# Substitutions in an antibody Fv against SoxS

The target is the SoxS protein of Paracoccus: MAAAMMPGAVQAGQTGLNWNRQSLRLMMVSEAGCEFCRAWRAQIAPGFDRSRPGVAAPLFEVDMNGPYPDGLALAGRPRVTPSFILLDRGVETGRIEGYVGARDFYPVLERMMTRAGAAVPRMGA

The starting Fv, numbered sequentially along each chain: VH: QITLKESGPTLVKPTQTLTLTCTFSGFSFATSPVLASWIRQPPGKALEWLALILYNGVDKNNPSLKSRLTVTKDTSKNQVVLTMTNMDPVDTATYYCARQTFIGRFDYWGQGTLVTVSS VL: DIQMTQSPSSLSTSVGDRVTITCRASQGISKHLAWYQQKPGKAPKLLIYEASTLQSGVASRFSGSGSGTDFTFTISSLQPEDVATYFCQQDLELPFTFGQGTKLEIK

Co-folded model of the target and the binder:
């Protein structure tokens, strides 16, 4: 059981996303038995919603085999778990395939968000 | 209503660089993201996917044409631009731009432009 | 790359006939397959996605089926406006690849 499970992580497959209220979202693609997904949930998930990128792009989770929420446009079908896909109003602006570890996850994510032109809150510790 | 239109030269000499522009109408890139692809069709042959561009300006290319293709975006003009280097007569084709939904669903296409590569 | 092979390459038949076109993928693609119609001199039009789901606004005489490597496209009763080339496309992985097409004509 992942005690670090966040509300965003349990929203996988929901179709009621309102892109007009929160244009940027981070879609985590996972599957049953994914060891690197478990590592991410243990190391990153507990603090993600409060992090600068997590505030800018709230996370939701989908299974690699679907169902996917309506209104997506992705460059290609996700084939690596976990994958983290940055969506602007449902349209992919970049992705990270695989979990790069606790040290590198935020730097890689923030670089991807900067390339997308996403505002990342600079308030913080 | 969304429409797409390809523009550019219709005749290119071997070794020259082709530049094609796809202009979107019926929405603005400044307010609405889009995922777009370039696809070509040689006369009498199958369609071939060439490249796509992500909203953030990063492109992905068909490996069979690697280093020859670049796709860029001009948000202020609502345009997506294909650049293809070192053209050869085998590159003679009708070139289309298309909007993609979900994964690889091309729901809106331009009318296409025939590009002939010959001396 | 995943190769898509269609059969037949051309077909001539009568209004009202049932038309069947097949598409075979070089490896399993689950249901990640689309069908397009391309009328002479026009851009392609998406008819079917996910092997069997009709695109909005597409006539119900068009249907698709199949999974894995073998897929079928059917026109239940051919109409004069259905003269076109039909082709399949896989969307499992990049590069997206298309069948060579089936040219459909009316006798």
């Amino acid at each position: 059981m992942a005690a670090a499970m966040m509300p965003g992580a349990v929203q996988a497959g929901q179709t009621g996303l309102n892109w007009n209220r929160q244009s940027l979202r981070l879609m985590m693609v996972s599957e049953a038995g994914c060891e690197f997904c478990r590592a991410w949930r243990a190391q990153i998930a507990p603090g993600f919603d409060r992090s600068r990128p997590g505030v800018a792009a709230p996370l939701f989770e989908v299974d690699m085999n679907g169902p996917y929420p309506d209104g997506l446009a992705l460059a290609g079908r996700p084939r690596v778990t976990p994958s983290f896909i940055l969506l602007d109003r449902g349209v992919e602006t970049g992705r990270i395939e695989g979990y790069v570890g606790a040290r590198d996850f935020y730097p890689v994510l923030e670089r991807m968000m900067t390339r997308a032109g996403a505002a990342v809150p600079r308030m913080g510790a | 209503q969304i429409t797409l239109k390809e523009s550019g030269p219709t005749l290119v000499k071997p070794t020259q660089t082709l530049t094609l522009t796809c202009t979107f109408s019926g929405f603005s890139f400044a307010t609405s993201p889009v995922l777009a692809s370039w696809i070509r069709q040689p006369p009498g042959k199958a369609l071939e996917w060439l490249a796509l561009i992500l909203y953030n300006g990063v492109d992905k290319n068909n490996p069979s044409l690697k280093s020859r293709l670049t796709v860029t975006k001009d948000t202020s003009k609502n345009q997506v631009v294909l650049t293809m280097t070192n053209m050869d007569p085998v590159d003679t084709a009708t070139y289309y731009c298309a909007r993609q939904t979900f994964i690889g669903r091309f729901d809106y296409w331009g009318q296409g432009t025939l590009v002939t590569v010959s001396s | 790359d995943i190769q898509m092979t269609q059969s037949p390459s051309s077909l001539s038949t009568s209004v009202g006939d049932r038309v069947t076109i097949t598409c075979r993928a070089s490896q399993g693609i689950s249901k990640h397959l689309a069908w397009y119609q391309q009328k002479p001199g026009k851009a392609p039009k998406l008819l079917i996605y996910e092997a069997s789901t009709l695109q909005s606004g597409v006539a119900s005489r068009f249907s698709g089926s199949g999974s894995g490597t073998d897929f079928t496209f059917t026109i239940s009763s051919l109409q004069p406006e259905d003269v076109a080339t039909y082709f399949c496309q896989q969307d499992l992985e990049l590069p997206f690849t298309f069948g060579q097409g089936t040219k459909l004509e009316i006798k």

Every structure and outcome here is a computed prediction, not a laboratory measurement.

## H:L54H

As for H:L54H, in CDR-H2, the variant ends up with far worse predicted binding. (H: and L: mark the binder's heavy and light chains; target residues have no prefix.) The leucine rests against target strand residues E92 and T93, whereas with histidine the complex cannot be placed reliably. A polar ring may fit this spot poorly.

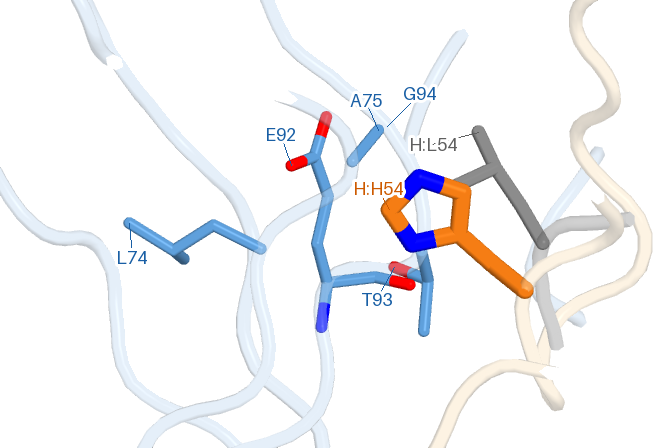
H:L54H laid onto the earlier pose, with the old side chain gray, the new one orange and target residues, including E92 and T93, blue. These views use one predicted model apiece and draw its polar contacts as dashes; the text goes by what most predictions agree on, which may be fewer bonds.

## H:L54N

Basically, H:L54N pushes predicted binding sharply downward. Again, no dependable pose emerges. Asparagine is close to leucine in size, so the two variants together suggest that the site beside target E92 and T93 needs a nonpolar side chain.

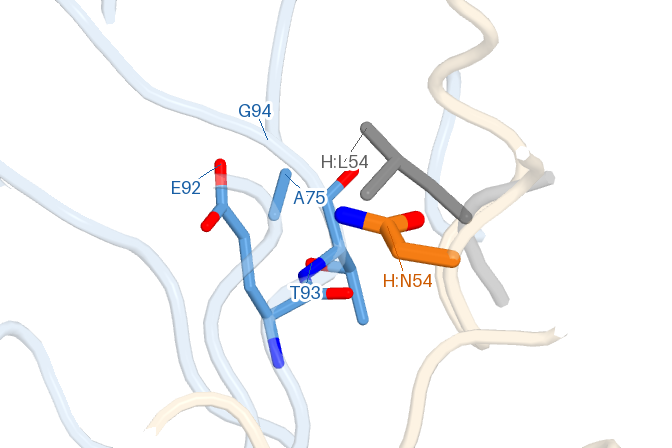
H:L54N laid onto the earlier pose, near target A75, E92 and T93.

## H:N56T

H:N56T, in CDR-H2, is expected to strengthen the complex. Both residues hydrogen-bond to the backbone of target T93 and lie against T93 and A116, so the contacts do not explain the gain. Threonine's branched side chain may steady the loop. This variant becomes the parent sequence, on which further substitutions are made.

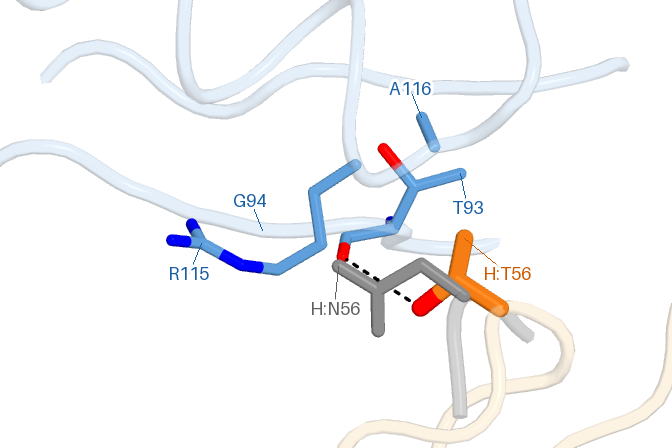
H:N56T beside target T93 and A116.

## H:V58D

Were the binder to take on H:V58D, predicted binding would stay about the same. The CDR-H2 valine leans on target R115, which aspartate only grazes despite its opposite charge. H:Y55 and H:T56 gain backbone hydrogen bonds with target T93, while H:T56 loses its packing there. These changes may cancel out, and the parent sequence keeps valine.

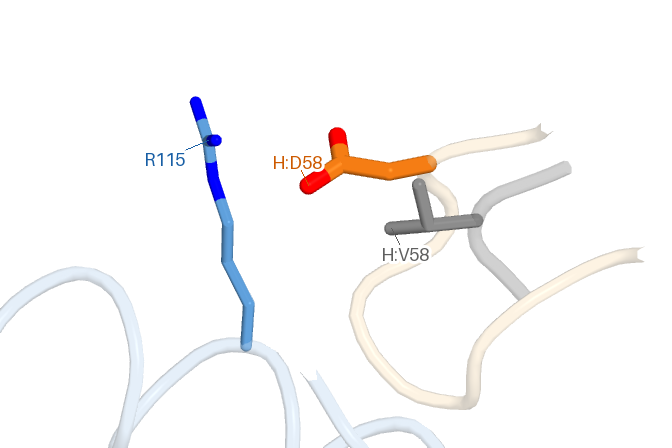
H:V58D near target R115, with the old binder laid onto the new pose.

## H:Y55P

The binder with H:Y55P is predicted to be a far stronger hit than the parent sequence. Tyrosine hydrogen-bonds to target D88 and contacts D88 and T93; proline trades all this for contact with target V91. Its compact, nonpolar ring suits valine, and its restricted backbone may hold CDR-H2 in a favorable shape. H:Y55P joins H:N56T in the parent sequence.

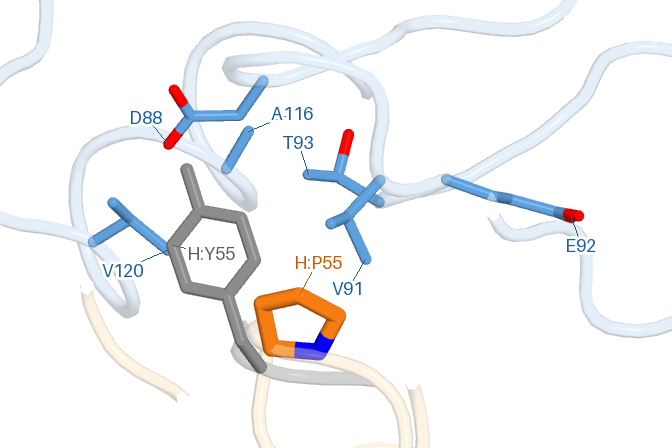
H:Y55P among target D88, V91 and T93.

## H:I103L

The H:I103L change in CDR-H3 seems to hurt predicted binding badly. Isoleucine fits against target loop residues L74, G76 and R77. Leucine misses G76, and neighboring H:F102 loses its backbone hydrogen bond with target L74. Since the two side chains are isomers, the position of the branch probably matters.

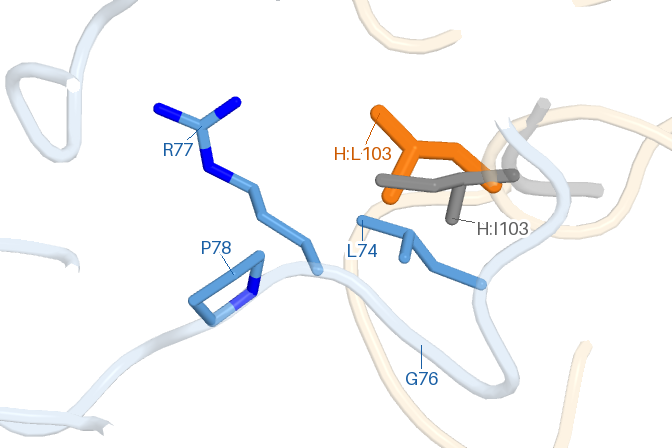
H:I103L beside target L74, G76 and R77.

## L:L92D

As for L:L92D, in CDR-L3, the variant is predicted to bind about as well as before. Leucine's packing against target R79 gives way to a salt bridge and a backbone hydrogen bond. However, L:E93 loses its own bridge to R79, and H:F102 loses its packing against target L72. The gains may merely offset the losses, and leucine stays.

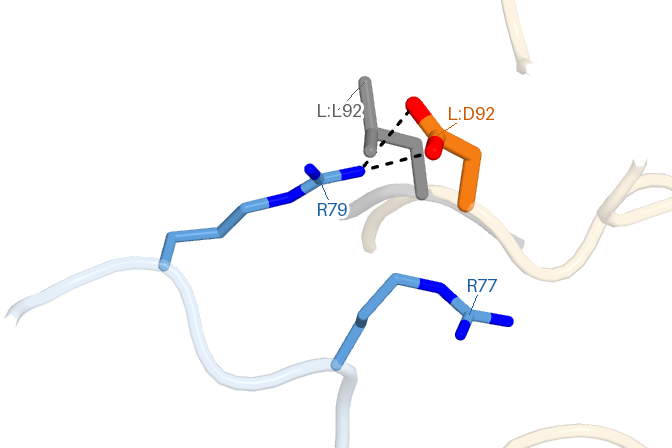
L:L92D with target R77 and R79.

## H:F102W

H:F102W, in CDR-H3, pushes modelled binding steeply downward. Phenylalanine sits against target Y68 and L72 while its backbone hydrogen-bonds to those of L72 and L74. Tryptophan additionally reaches target A73, L74 and R77 but forfeits both bonds. H:I103 also loses target L74 and G76, although H:L54 picks up L74. The larger ring appears to disrupt the backbone pairing.

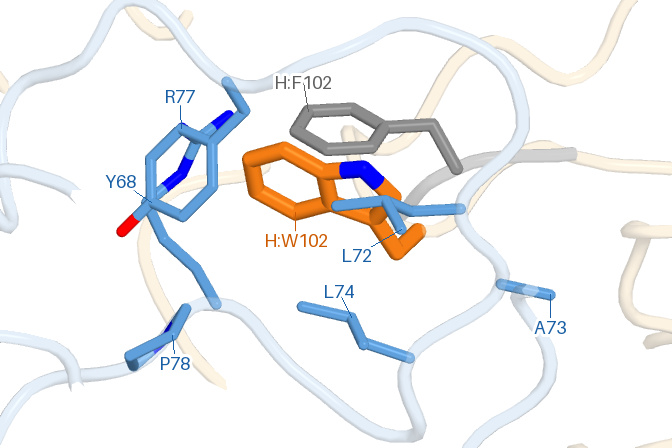
H:F102W among target Y68, L72, L74 and R77.

## H:F102V

Note that H:F102V is expected to weaken the complex greatly. Valine keeps no lasting contact with the target, the pose shifts, and H:L52 parts from target A75. With both a larger and a smaller residue faring badly, phenylalanine seems closely matched to this site.

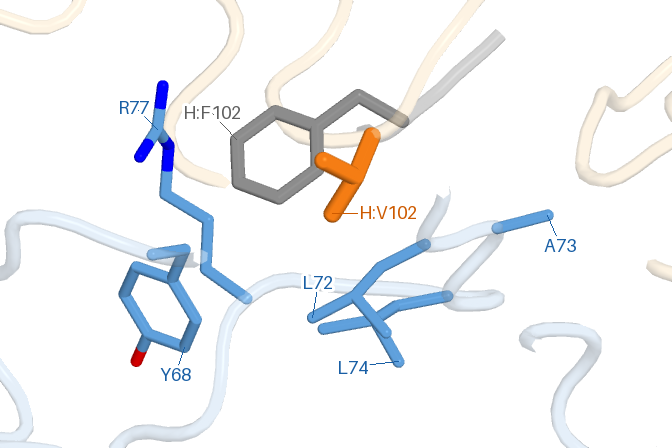
H:F102V with target Y68, L72 and L74.

## H:V34W

Were the binder to take on H:V34W, the predicted result would be a large loss of binding. This CDR-H1 valine only brushes target A73 and V91, and tryptophan makes no stable contact. Losing so little hardly explains the drop; the bulky ring may disturb the binder's own loops.

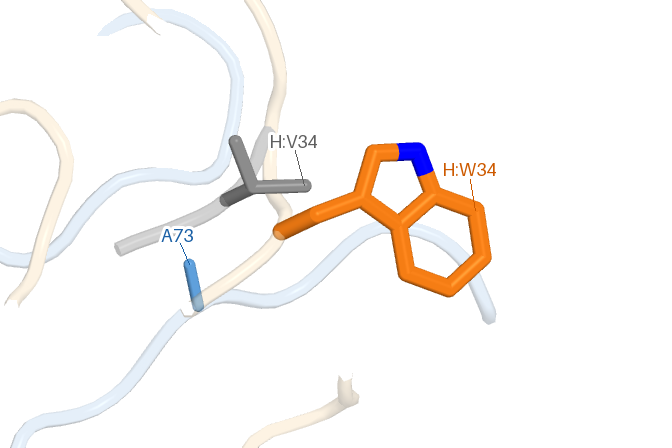
H:V34W near target A73.

## L:D91Y

With L:D91Y, the binder is a far weaker predicted hit than the parent sequence. The CDR-L3 aspartate holds target R77 through a salt bridge and a backbone hydrogen bond, while tyrosine scarcely meets it. Losing the charge pair is the likely cause, and a new contact between H:T56 and target R115 does not compensate.

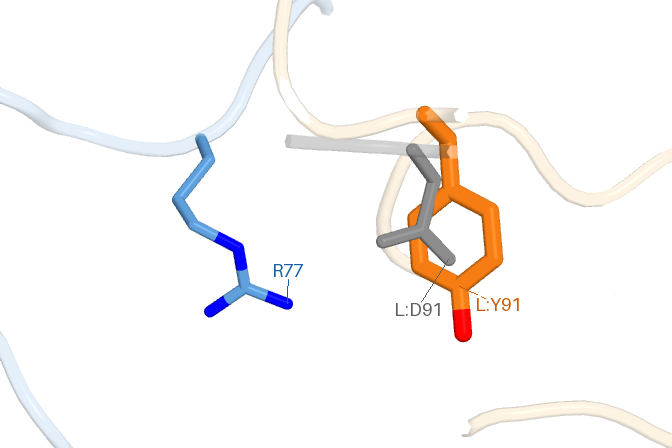
L:D91Y beside target R77.

## H:A30G

The H:A30G change in CDR-H1 seems to hurt computed binding. Neither residue touches the target consistently, so the contacts offer no explanation. Glycine may make the loop too flexible.

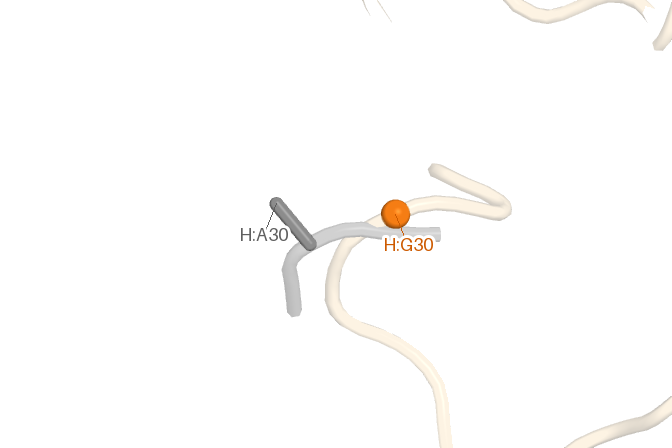
H:A30G, with no target residue close enough to be drawn.

## H:Q100Y

As for H:Q100Y, the binder ends up with much poorer predicted binding. The CDR-H3 glutamine hydrogen-bonds to the backbone of target L74, and with tyrosine the pose becomes uncertain. A rigid aromatic ring probably cannot reproduce the amide's bond in the same space.

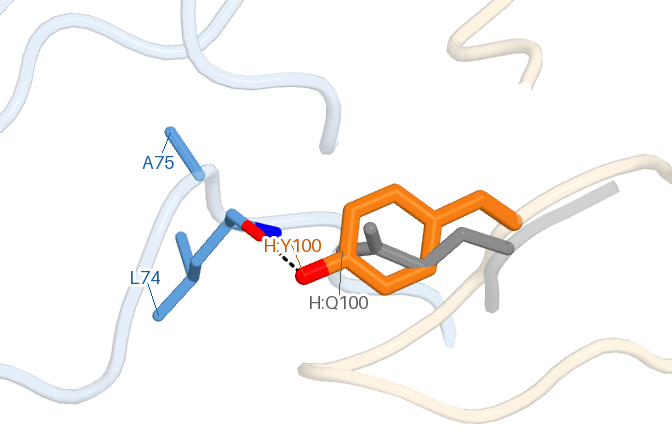
H:Q100Y near target L74 and A75.

## H:P33Y

Basically, H:P33Y pushes predicted binding downward. In the parent sequence, this CDR-H1 proline rests on target G71. Tyrosine instead reaches target D88, R89, V91, V120 and P121, hydrogen-bonding to R89 and the P121 backbone, while H:T56 gains contact with target R115. The broader footprint does not explain the decline, which may reflect the loss of proline's rigidity.

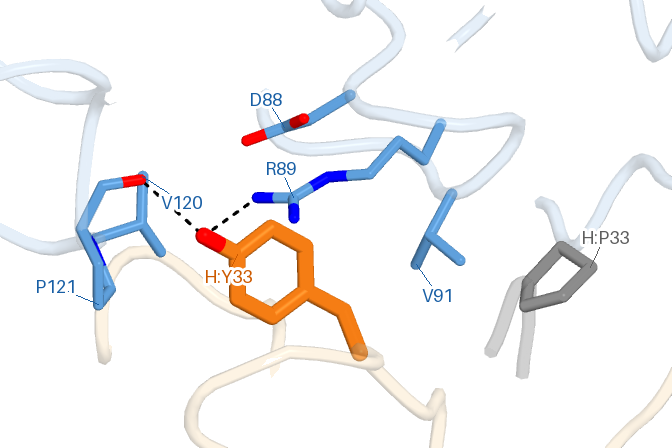
H:P33Y with target D88, R89, V91 and P121, the old binder laid onto the new pose.

## H:L35G

H:L35G, in CDR-H1, is expected to strengthen the complex. Leucine presses against target A73 and L74, whereas glycine only skims A73, and H:L54 now reaches L74. Removing the side chain may let the target loop settle closer to CDR-H2. The substitution enters the parent sequence.

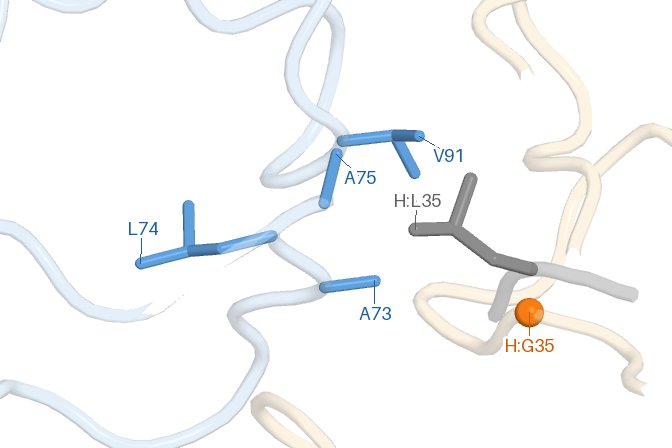
H:L35G beside target A73, L74 and A75.

## L:L92D

Were this updated parent sequence to take on L:L92D, predicted binding would be essentially unchanged. Aspartate again replaces packing against target R79 with a salt bridge and a backbone hydrogen bond, this time with no losses elsewhere. The cost of stripping water from the charges may offset their attraction in both backgrounds. Leucine is retained.

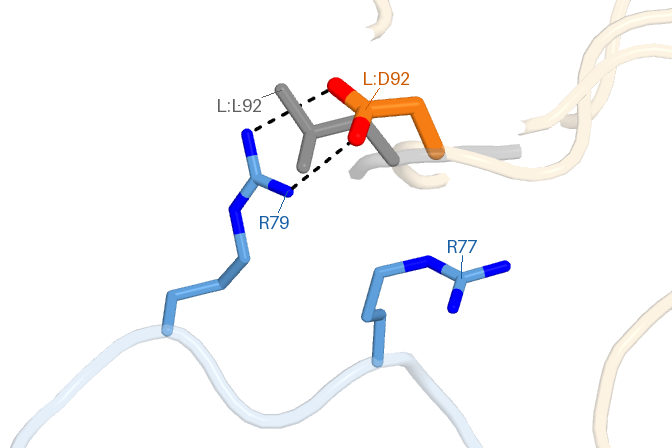
L:L92D next to target R77 and R79.

## What SoxS wants from a binder

The best design carries H:L35G, H:Y55P and H:N56T and is predicted to bind far better than the start: VH: QITLKESGPTLVKPTQTLTLTCTFSGFSFATSPVGASWIRQPPGKALEWLALILPTGVDKNNPSLKSRLTVTKDTSKNQVVLTMTNMDPVDTATYYCARQTFIGRFDYWGQGTLVTVSS VL: DIQMTQSPSSLSTSVGDRVTITCRASQGISKHLAWYQQKPGKAPKLLIYEASTLQSGVASRFSGSGSGTDFTFTISSLQPEDVATYFCQQDLELPFTFGQGTKLEIK

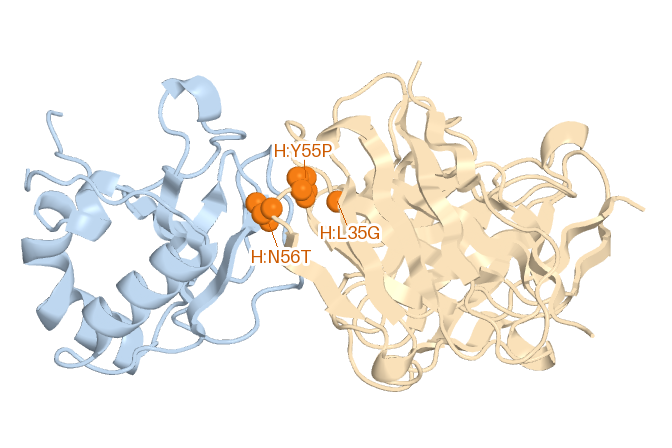
The whole final complex, with the target pale blue, the binder pale orange and side chains that differ from the start as orange spheres.

Along the target loop from Y68 to R77, the predictions favor a precise CDR-H3 fit: phenylalanine at H:102 with its backbone pairing intact, isoleucine at H:103, and glutamine over tyrosine at H:100. They also favor acidic partners for the arginines. L:E50 and L:D91 bridge to target R77, assisted by L:H32, and L:E93 bridges to target R79. Another acid at L:92 brings no net gain.

Against the target strand from V91 to T93, the predictions favor nonpolar leucine at H:54, proline at H:55 and threonine at H:56, while H:58 accepts valine or aspartate. In CDR-H1, they prefer alanine at H:30, proline at H:33 and glycine at H:35.

The substitutions to avoid are polar residues at H:54, large aromatics at H:33, H:34, H:100 or L:91, glycine at H:30, and changes of size or branching at H:102 and H:103. In these models, a side chain's fit counts for more than how much of the target it touches.